# Side-chain choices in a minibinder for a bacterial HD domain-containing protein

How can a small protein hold a surface where charged and greasy groups sit side by side? This site on a bacterial HD domain-containing protein posed that problem: covering nonpolar atoms is favorable, but stripping water from a charge is costly unless a partner replaces it. All structures and binding effects described here were computed, and none was measured.

The target sequence: MDARRGDWIQTYTLKQFWPLDPRPEDVDIQDIGHALSMQCRFTGHCHTFYSVAEHCVRVSERAGTLMQQIGGFSHDVMRAMQWGLLHDAAEAYLVDLARPVKHDESMAAYRRAERQVMIAVRAKFGLVGGLPDEVKDADNDLLWTEARDLFPSCHPAWTWRGEPLAERIQPMTQPEAKAAFLARFSVLFGAEVAR

The starting binder, a helical protein of 83 residues: MTLEEFIQKELKGFWELITQDDDVDHDEDYENLGRHIRYYLKYKLKIFIKENKLDISNEEAMKVADIYIKEFLKELRAYRASR

In silico complex, binder last:
């Protein structure tokens, strides 16, 4: 039995979790759903509360749509939706860092820790392969849509490629976002995988 | 699918995931990366053995997996050194 590295935190379900030594056995979807629903996107700078959990639900839905549009088989669509829902799962344990901070050369150890949490998440829930391009595209579509709907305006230097989705985002409350995230997990992975 | 084929398939997925980014992590702690790939395979092999009713213990399966993990890390290190 390998010794644990680093210290641990208590999770919402009262488990010990080692952020620098994550193992599949330590992962719990109830902890993920709760923690992501308690975190605001954009480091809290959007006009109103908008959770990472809600973002993940919307990315999941969009990624599935994009995969269908390119003629993906049903299992490819399911995989895209599953990855869309869980692509930010490591933030439940490590929190989301603003992109300029996370991608600085001095933050490589944080990025390695994030990858290692995702390795444990992938094993626990049976995510296969790498992150689909459709999830990346969906995440970008949602970013633009969120910028449109959750800020009074965007700074003129803020640019990206793509168009916002037609649907206007009206953010969920924290309890609604948690429930939506967990309900979608149950649909996409089934109750037996939830452990 | 054989045990070795399953292990190779999972490691191919890791290769694709790790090498799809343009940025090379020149300070990668390969021992620690291997440690986490090992946690992953230990979890997945337990399920694979049970579902396919393979006549091999989890401990023996991990001995096989450890050989492949060592080779994977050696190849990844060499690949990155050329970048």
């Amino acid at each position: 039995m390998d010794a644990r590295r680093g210290d641990w935190i208590q999770t919402y379900t009262l488990k010990q979790f080692w952020p620098l030594d994550p193992r599949p056995e330590d992962v719990d979807i109830q902890d993920i759903g709760h923690a992501l629903s308690m975190q605001c996107r954009f480091t809290g700078h959007c006009h109103t509360f908008y959770s990472v959990a809600e973002h993940c639900v919307r990315v999941s839905e969009r990624a599935g749509t994009l995969m269908q549009q390119i003629g993906g088989f049903s299992h490819d669509v399911m995989r895209a939706m599953q990855w869309g829902l869980l692509h930010d799962a490591a933030e439940a344990y490590l929190v989301d860092l603003a992109r300029p901070v996370k991608h600085d050369e001095s933050m490589a150890a944080y990025r390695r820790a994030e990858r290692q949490v995702m390795i444990a998440v992938r094993a626990k829930f049976g995510l296969v392969g790498g992150l689909p391009d459709e999830v990346k595209d969906a995440d970008n579509d949602l970013l633009w849509t969120e910028a449109r709907d959750l800020f009074p305006s965007c700074h003129p230097a803020w640019t990206w490629r793509g168009e916002p989705l037609a649907e206007r985002i009206q953010p969920m409350t924290q309890p609604e976002a948690k429930a939506a995230f967990l309900a979608r997990f149950s649909v996409l992975f089934g109750a037996e995988v939830a452990r | 699918m054989t045990l070795e084929e399953f292990i190779q398939k999972e490691l191919k997925g890791f290769w694709e995931l790790i090498t799809q980014d343009d940025d090379v992590d020149h300070d990668e702690d390969y021992e620690n990366l291997g440690r986490h790939i090992r946690y992953y395979l230990k979890y997945k092999l337990k399920i694979f053995i049970k579902e396919n009713k393979l006549d091999i213990s989890n401990e023996e399966a991990m001995k096989v997996a450890d050989i492949y993990i060592k080779e994977f890390l050696k190849e990844l290190r060499a690949y990155r050194a050329s970048r």

Each round compared a variant with the working design, the best so far, and only improvements were carried forward.

1. We begin with binder Arg35 to Ile, which was predicted to impair binding severely. From the second helix, arginine had formed a salt bridge with target Asp21 and a hydrogen bond to the Ala3 backbone. Isoleucine made no lasting contact, suggesting that those bonds had outweighed repulsion from nearby target Arg5 and Arg23.

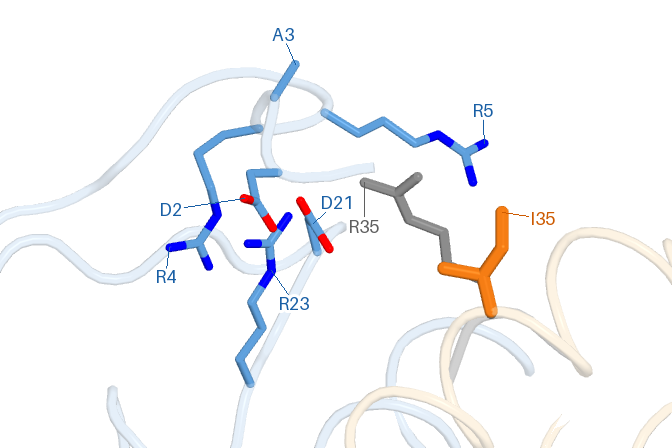
Binder Arg35 (gray) to Ile (orange), with target residues including Ala3, Arg5 and Asp21 in blue. Only one of the repeated predictions is pictured each time, with dashes for its possible hydrogen bonds; only those that persist from model to model count as bonds in the text.

2. The variant combining Phe14 to Thr and Asp27 to Gly was expected to bind more tightly than the working design. Threonine, in the first helix, gave up most of the packing against target Ile119, while the loop glycine's backbone hydrogen-bonded to target Arg112. Binder Glu10 also gained a salt bridge with target Arg122. Both substitutions were kept, though neither could be credited alone.

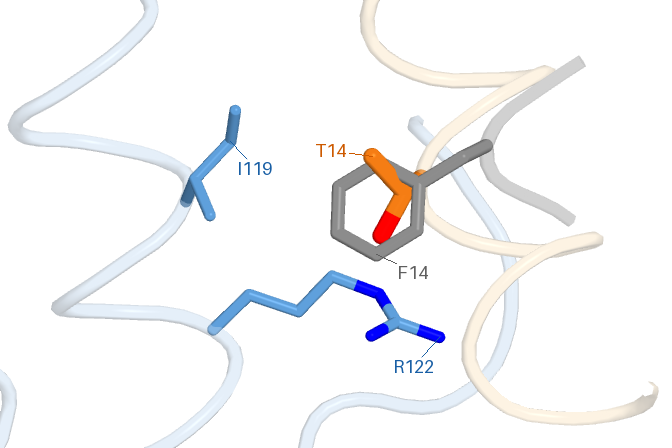
Phe14 to Thr, beside target Ile119 and Arg122.

3. With Glu10 to Asp, the binder was expected to bind far less tightly. The shorter acid retained the salt bridge to target Arg122, but binder Leu17 lost target Met118, and binder Gln20 lost its hydrogen bond to target Leu131. Perhaps the shorter reach shifted the first helix.

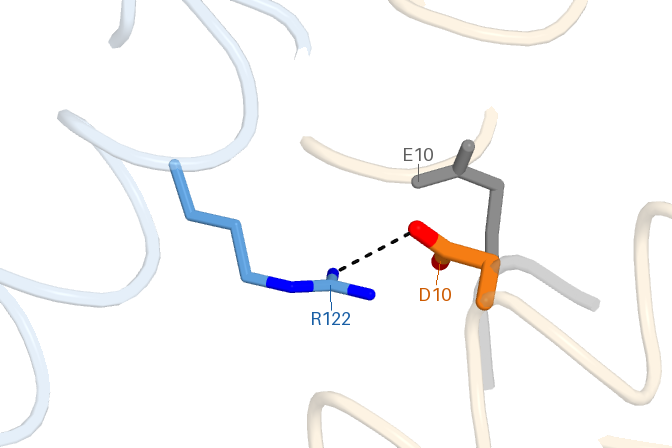
Glu10 to Asp, beside target Arg122.

4. Gln20 to Ser left the modelled interaction essentially undisturbed. This loop position exchanged packing and a hydrogen bond at target Leu131 for a bond from its own backbone to target Lys136, apparently an even trade. Glutamine stayed.

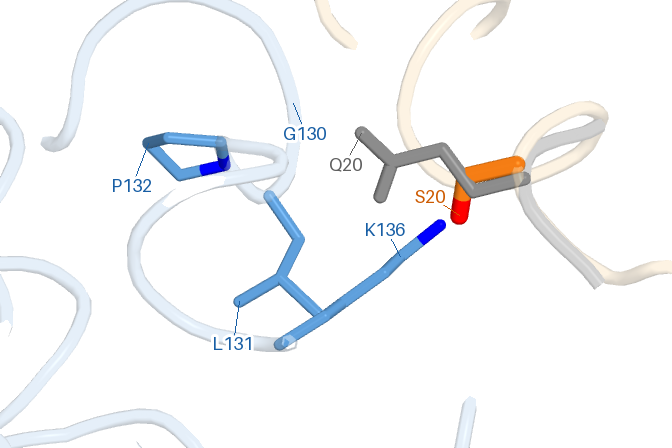
Gln20 to Ser, with target Leu131 and Lys136.

5. In predicted binding, the Thr14 to Ile variant was improved. Isoleucine only grazed target Arg122, so direct contact explained little. It suits a helix better than threonine and may have steadied the binder, whose Tyr39 and Tyr40 gained hydrogen bonds to target Asp21 and Arg122, respectively. Ile14 joined the working design.

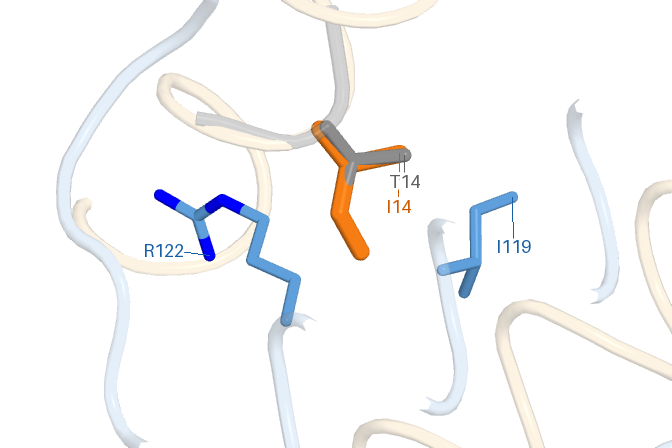
Thr14 to Ile, near target Ile119 and Arg122.

6. The variant carrying Glu31 to Asp and Lys44 to Ile, both in the second helix, was predicted to bind less tightly than the working design. Position 31 lost a faint contact with target Arg5, while isoleucine extended the packing from target Ala123 to Gly126 and Val128. Binder Glu10 and Glu16, however, lost their polar links to target Arg122 and Gly130. Either substitution could have been responsible.

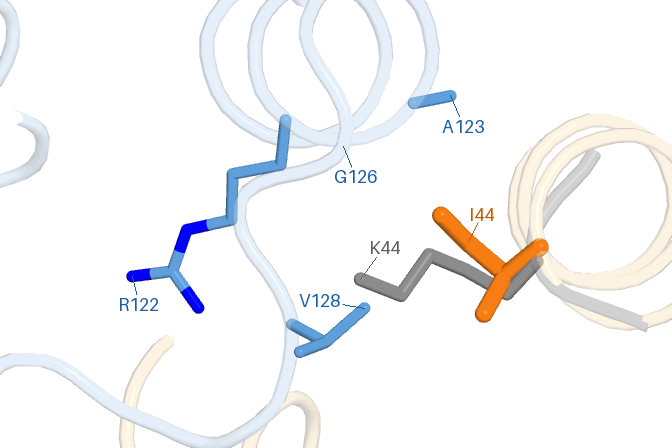
Lys44 to Ile, with the old binder laid onto the new pose, near target Ala123, Gly126 and Val128.

7. With Glu31 to Gln and Tyr39 to Ala, the binder was expected to hold far less tightly. Tyrosine had lain against target Asp21 and Arg23 and hydrogen-bonded to both, whereas alanine scarcely reached the surface. Binder Glu31 had made only a marginal contact, so the missing ring was the likelier cause, although it was not isolated.

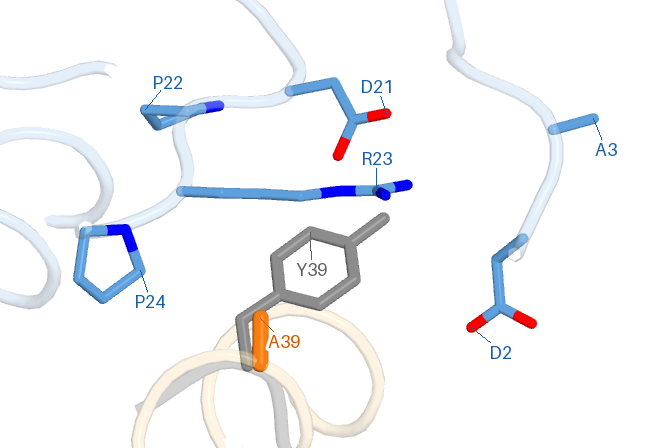
Tyr39 to Ala, with target Asp21, Arg23 and Pro24.

8. After Tyr43 to Phe, the computed interaction was about the same. The ring, on the second helix, still rested against target Pro24, Ala123 and Lys124, and also met Glu25. The hydroxyl therefore seemed dispensable, but the working design kept tyrosine.

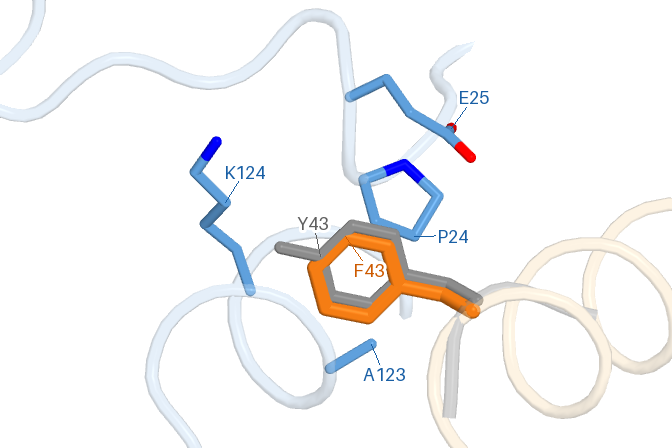
Tyr43 to Phe, among target Pro24, Glu25, Ala123 and Lys124.

9. Binding of the Gly13 to His variant was predicted to be impaired. Glycine, in the first helix, had only skimmed the target. Histidine reached target Val128 and hydrogen-bonded to the Gly129 backbone, but binder Leu17 lost target Trp83 and binder Glu10 lost its salt bridge. The added bulk may have displaced the helix.

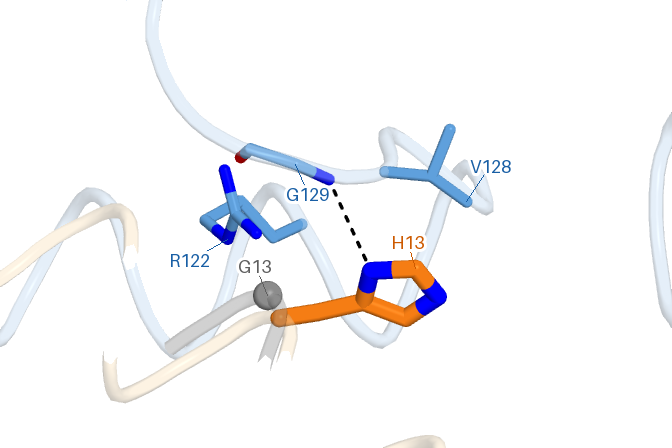
Gly13 to His, beside target Arg122, Val128 and Gly129.

10. The Gly13 to Asn variant was expected to bind less tightly than the working design. Asparagine made the same new contacts as histidine, and the same links from binder Leu17 and Glu10 disappeared. That shared pattern suggested that glycine's small size was useful here.

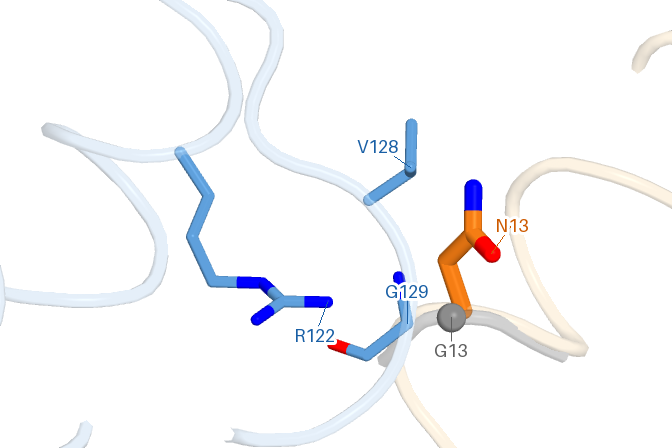
Gly13 to Asn, beside target Arg122, Val128 and Gly129.

11. With Glu16 to Leu and Tyr43 to Arg, predicted binding was far weaker. Glutamate had hydrogen-bonded to the backbone of target Gly130, and tyrosine had covered target Pro24, Ala123 and Lys124. No reliable bound arrangement emerged, so repulsion between the new arginine and that lysine remained only a guess.

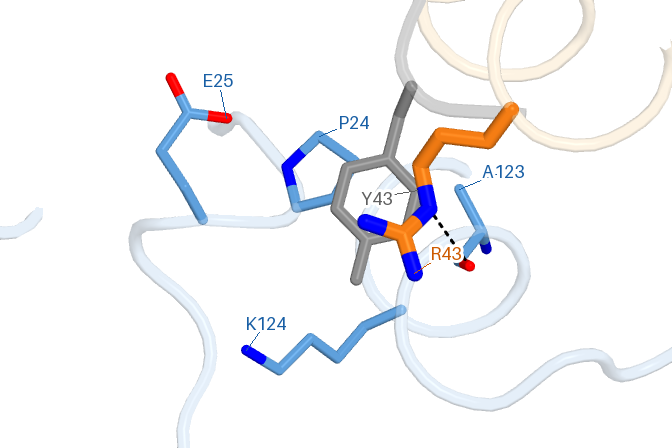
Tyr43 to Arg, with target Pro24, Glu25, Ala123 and Lys124.

12. Gly27 to Asp left the predicted interaction much as it was. In this comparison, either residue merely brushed target Arg112. This hinted that the gain in round 2 owed more to position 14, although that position had since changed again. Glycine remained.

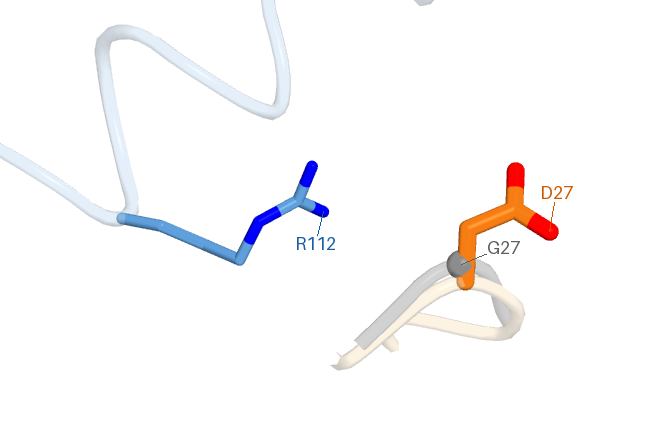
Gly27 to Asp, near target Arg112.

13. In modelled binding, the Leu33 to Asn variant was greatly impaired. Leucine had made only glancing contact with target Arg115 and Ile119, and losing that hardly explained the drop. A polar residue here may have disrupted the binder's own packing around its second helix.

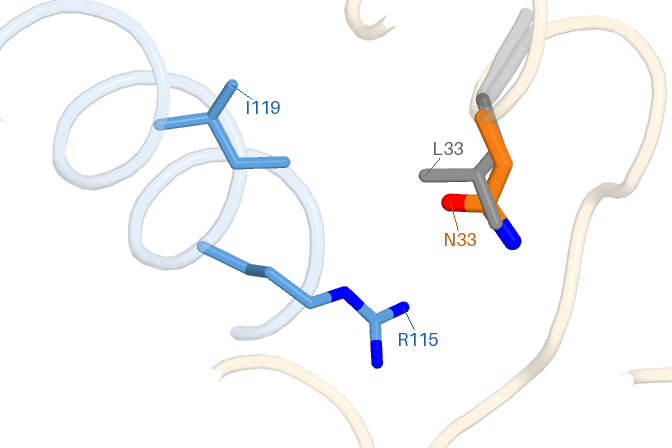
Leu33 to Asn, near target Arg115 and Ile119.

14. The variant pairing Glu16 to Tyr with Arg35 to Trp was predicted to bind much less tightly than the working design. Tyrosine touched target Gly130 without the former hydrogen bond. Tryptophan leaned on target Asp2 and lacked arginine's bonds to target Ala3 and Asp21. This echoed round 1, though both substitutions may have contributed.

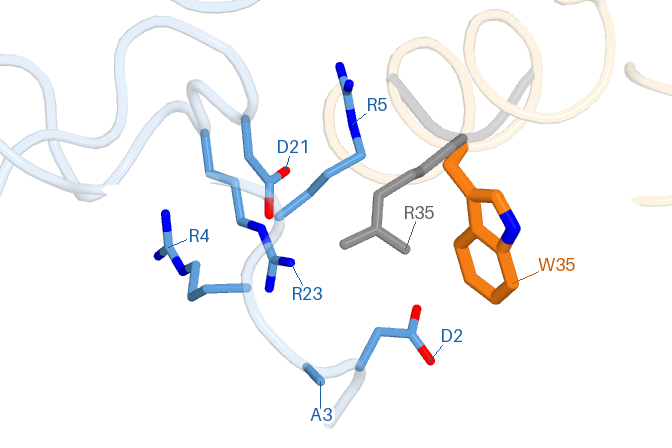
Arg35 to Trp, with target Asp2, Ala3, Arg5 and Asp21.

15. With Tyr39 to Asp, the binder was expected to bind less tightly. Aspartate formed a salt bridge with target Arg23 but placed its negative charge beside target Asp21. Neutral tyrosine, which had bonded to both, seemed better suited to these opposite charges.

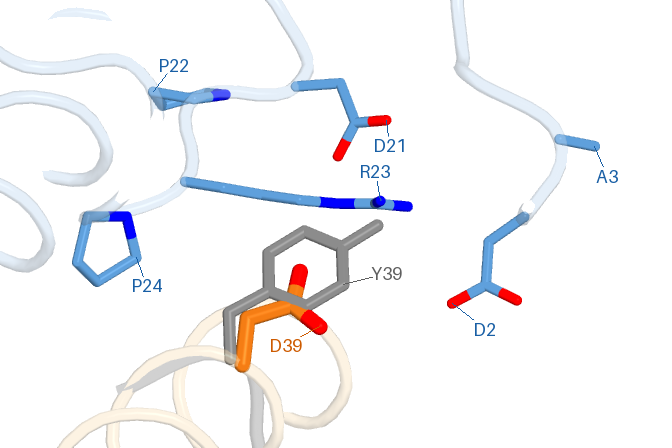
Tyr39 to Asp, beside target Asp21 and Arg23.

16. Due to Tyr40 to Arg, the predicted interaction was badly undermined. Tyrosine had covered Ile119, Arg122 and Ala123 on a target helix and hydrogen-bonded to that arginine. The variant could not be placed with confidence, plausibly because a flexible positive side chain replaced a ring next to another positive charge.

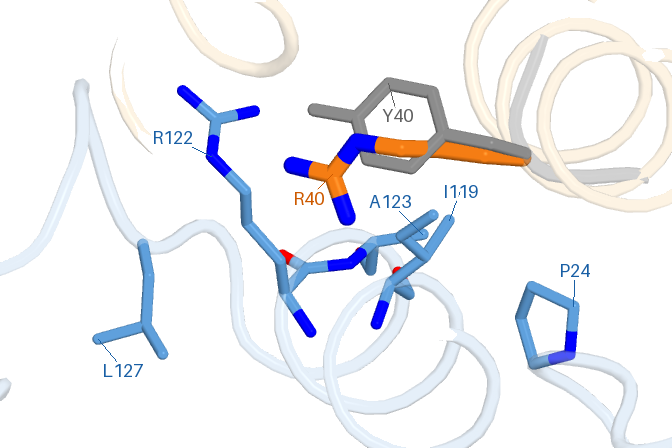
Tyr40 to Arg, laid onto the earlier design's pose, near target Ile119, Arg122 and Ala123.

17. For Gln20 to Leu together with Asn32 to Tyr, computed binding was sharply impaired. Leucine still touched target Leu131 but lost the hydrogen bond. Where asparagine had made little contact, tyrosine bonded to target Asp21 and the backbone of target Leu20. Binder Arg35 meanwhile lost its salt bridge to that aspartate, so the new ring may have competed with its own neighbor.

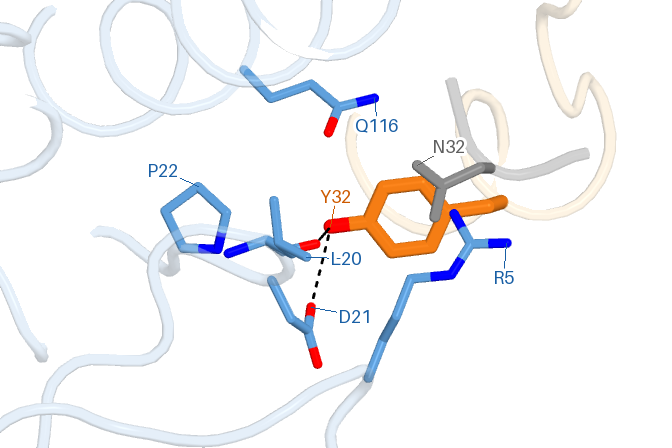
Asn32 to Tyr, among target Arg5, Leu20, Asp21 and Gln116.

18. The variant with Leu17 to Phe and Ile18 to Leu was expected to bind more tightly than the working design. Phenylalanine kept leucine's contacts with target Trp83, Met118 and Ile119 and spread onto Arg115, Arg122 and Gly130, while binder Leu18 stayed peripheral. Fuller packing probably outweighed the polar bonds lost by binder Glu10, Glu16 and Tyr40, though neither substitution was tested alone. Both were kept.

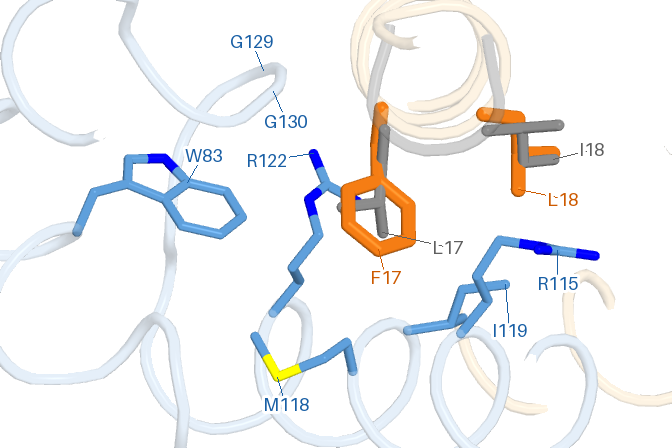
Leu17 to Phe and Ile18 to Leu, with target Trp83, Arg115, Met118, Ile119 and Arg122.

The best design overall carried Ile14, Phe17, Leu18 and Gly27, and was predicted to bind far better than the start.

Its sequence: MTLEEFIQKELKGIWEFLTQDDDVDHGEDYENLGRHIRYYLKYKLKIFIKENKLDISNEEAMKVADIYIKEFLKELRAYRASR

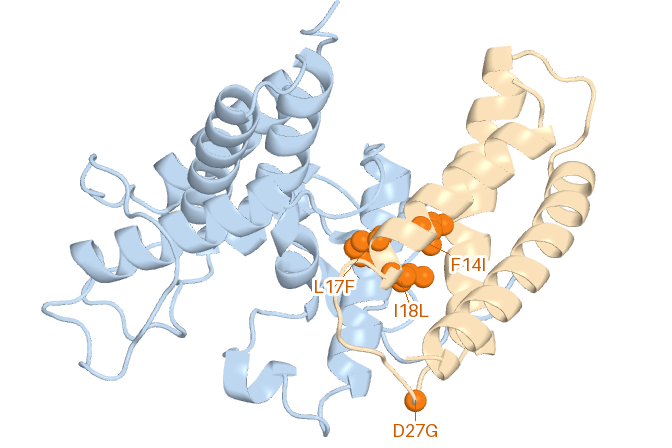
The final complex, with the target pale blue, the binder pale orange and side chains differing from the start as orange spheres.

So what did this target want? Along the binder's second helix, the predictions favored arginine at 35 to pair with target Asp21, tyrosine at 39 to span target Asp21 and Arg23, and aromatic rings at 40 and 43 around target Ala123. Leucine at 33 seemed to support them. On the first helix, they favored glutamate over aspartate at 10, glycine at 13, isoleucine at 14, and Phe17, accompanied by Leu18, against the target's nonpolar patch at Trp83. In the binder's loop, Asp25 and Glu28 paired with target arginines, while positions 20 and 27 tolerated some change.

The predictions disfavored adding bulk at 13, putting a polar residue at 33, replacing the interface rings with charges, and gaining new contacts at the expense of binder Arg35's salt bridge.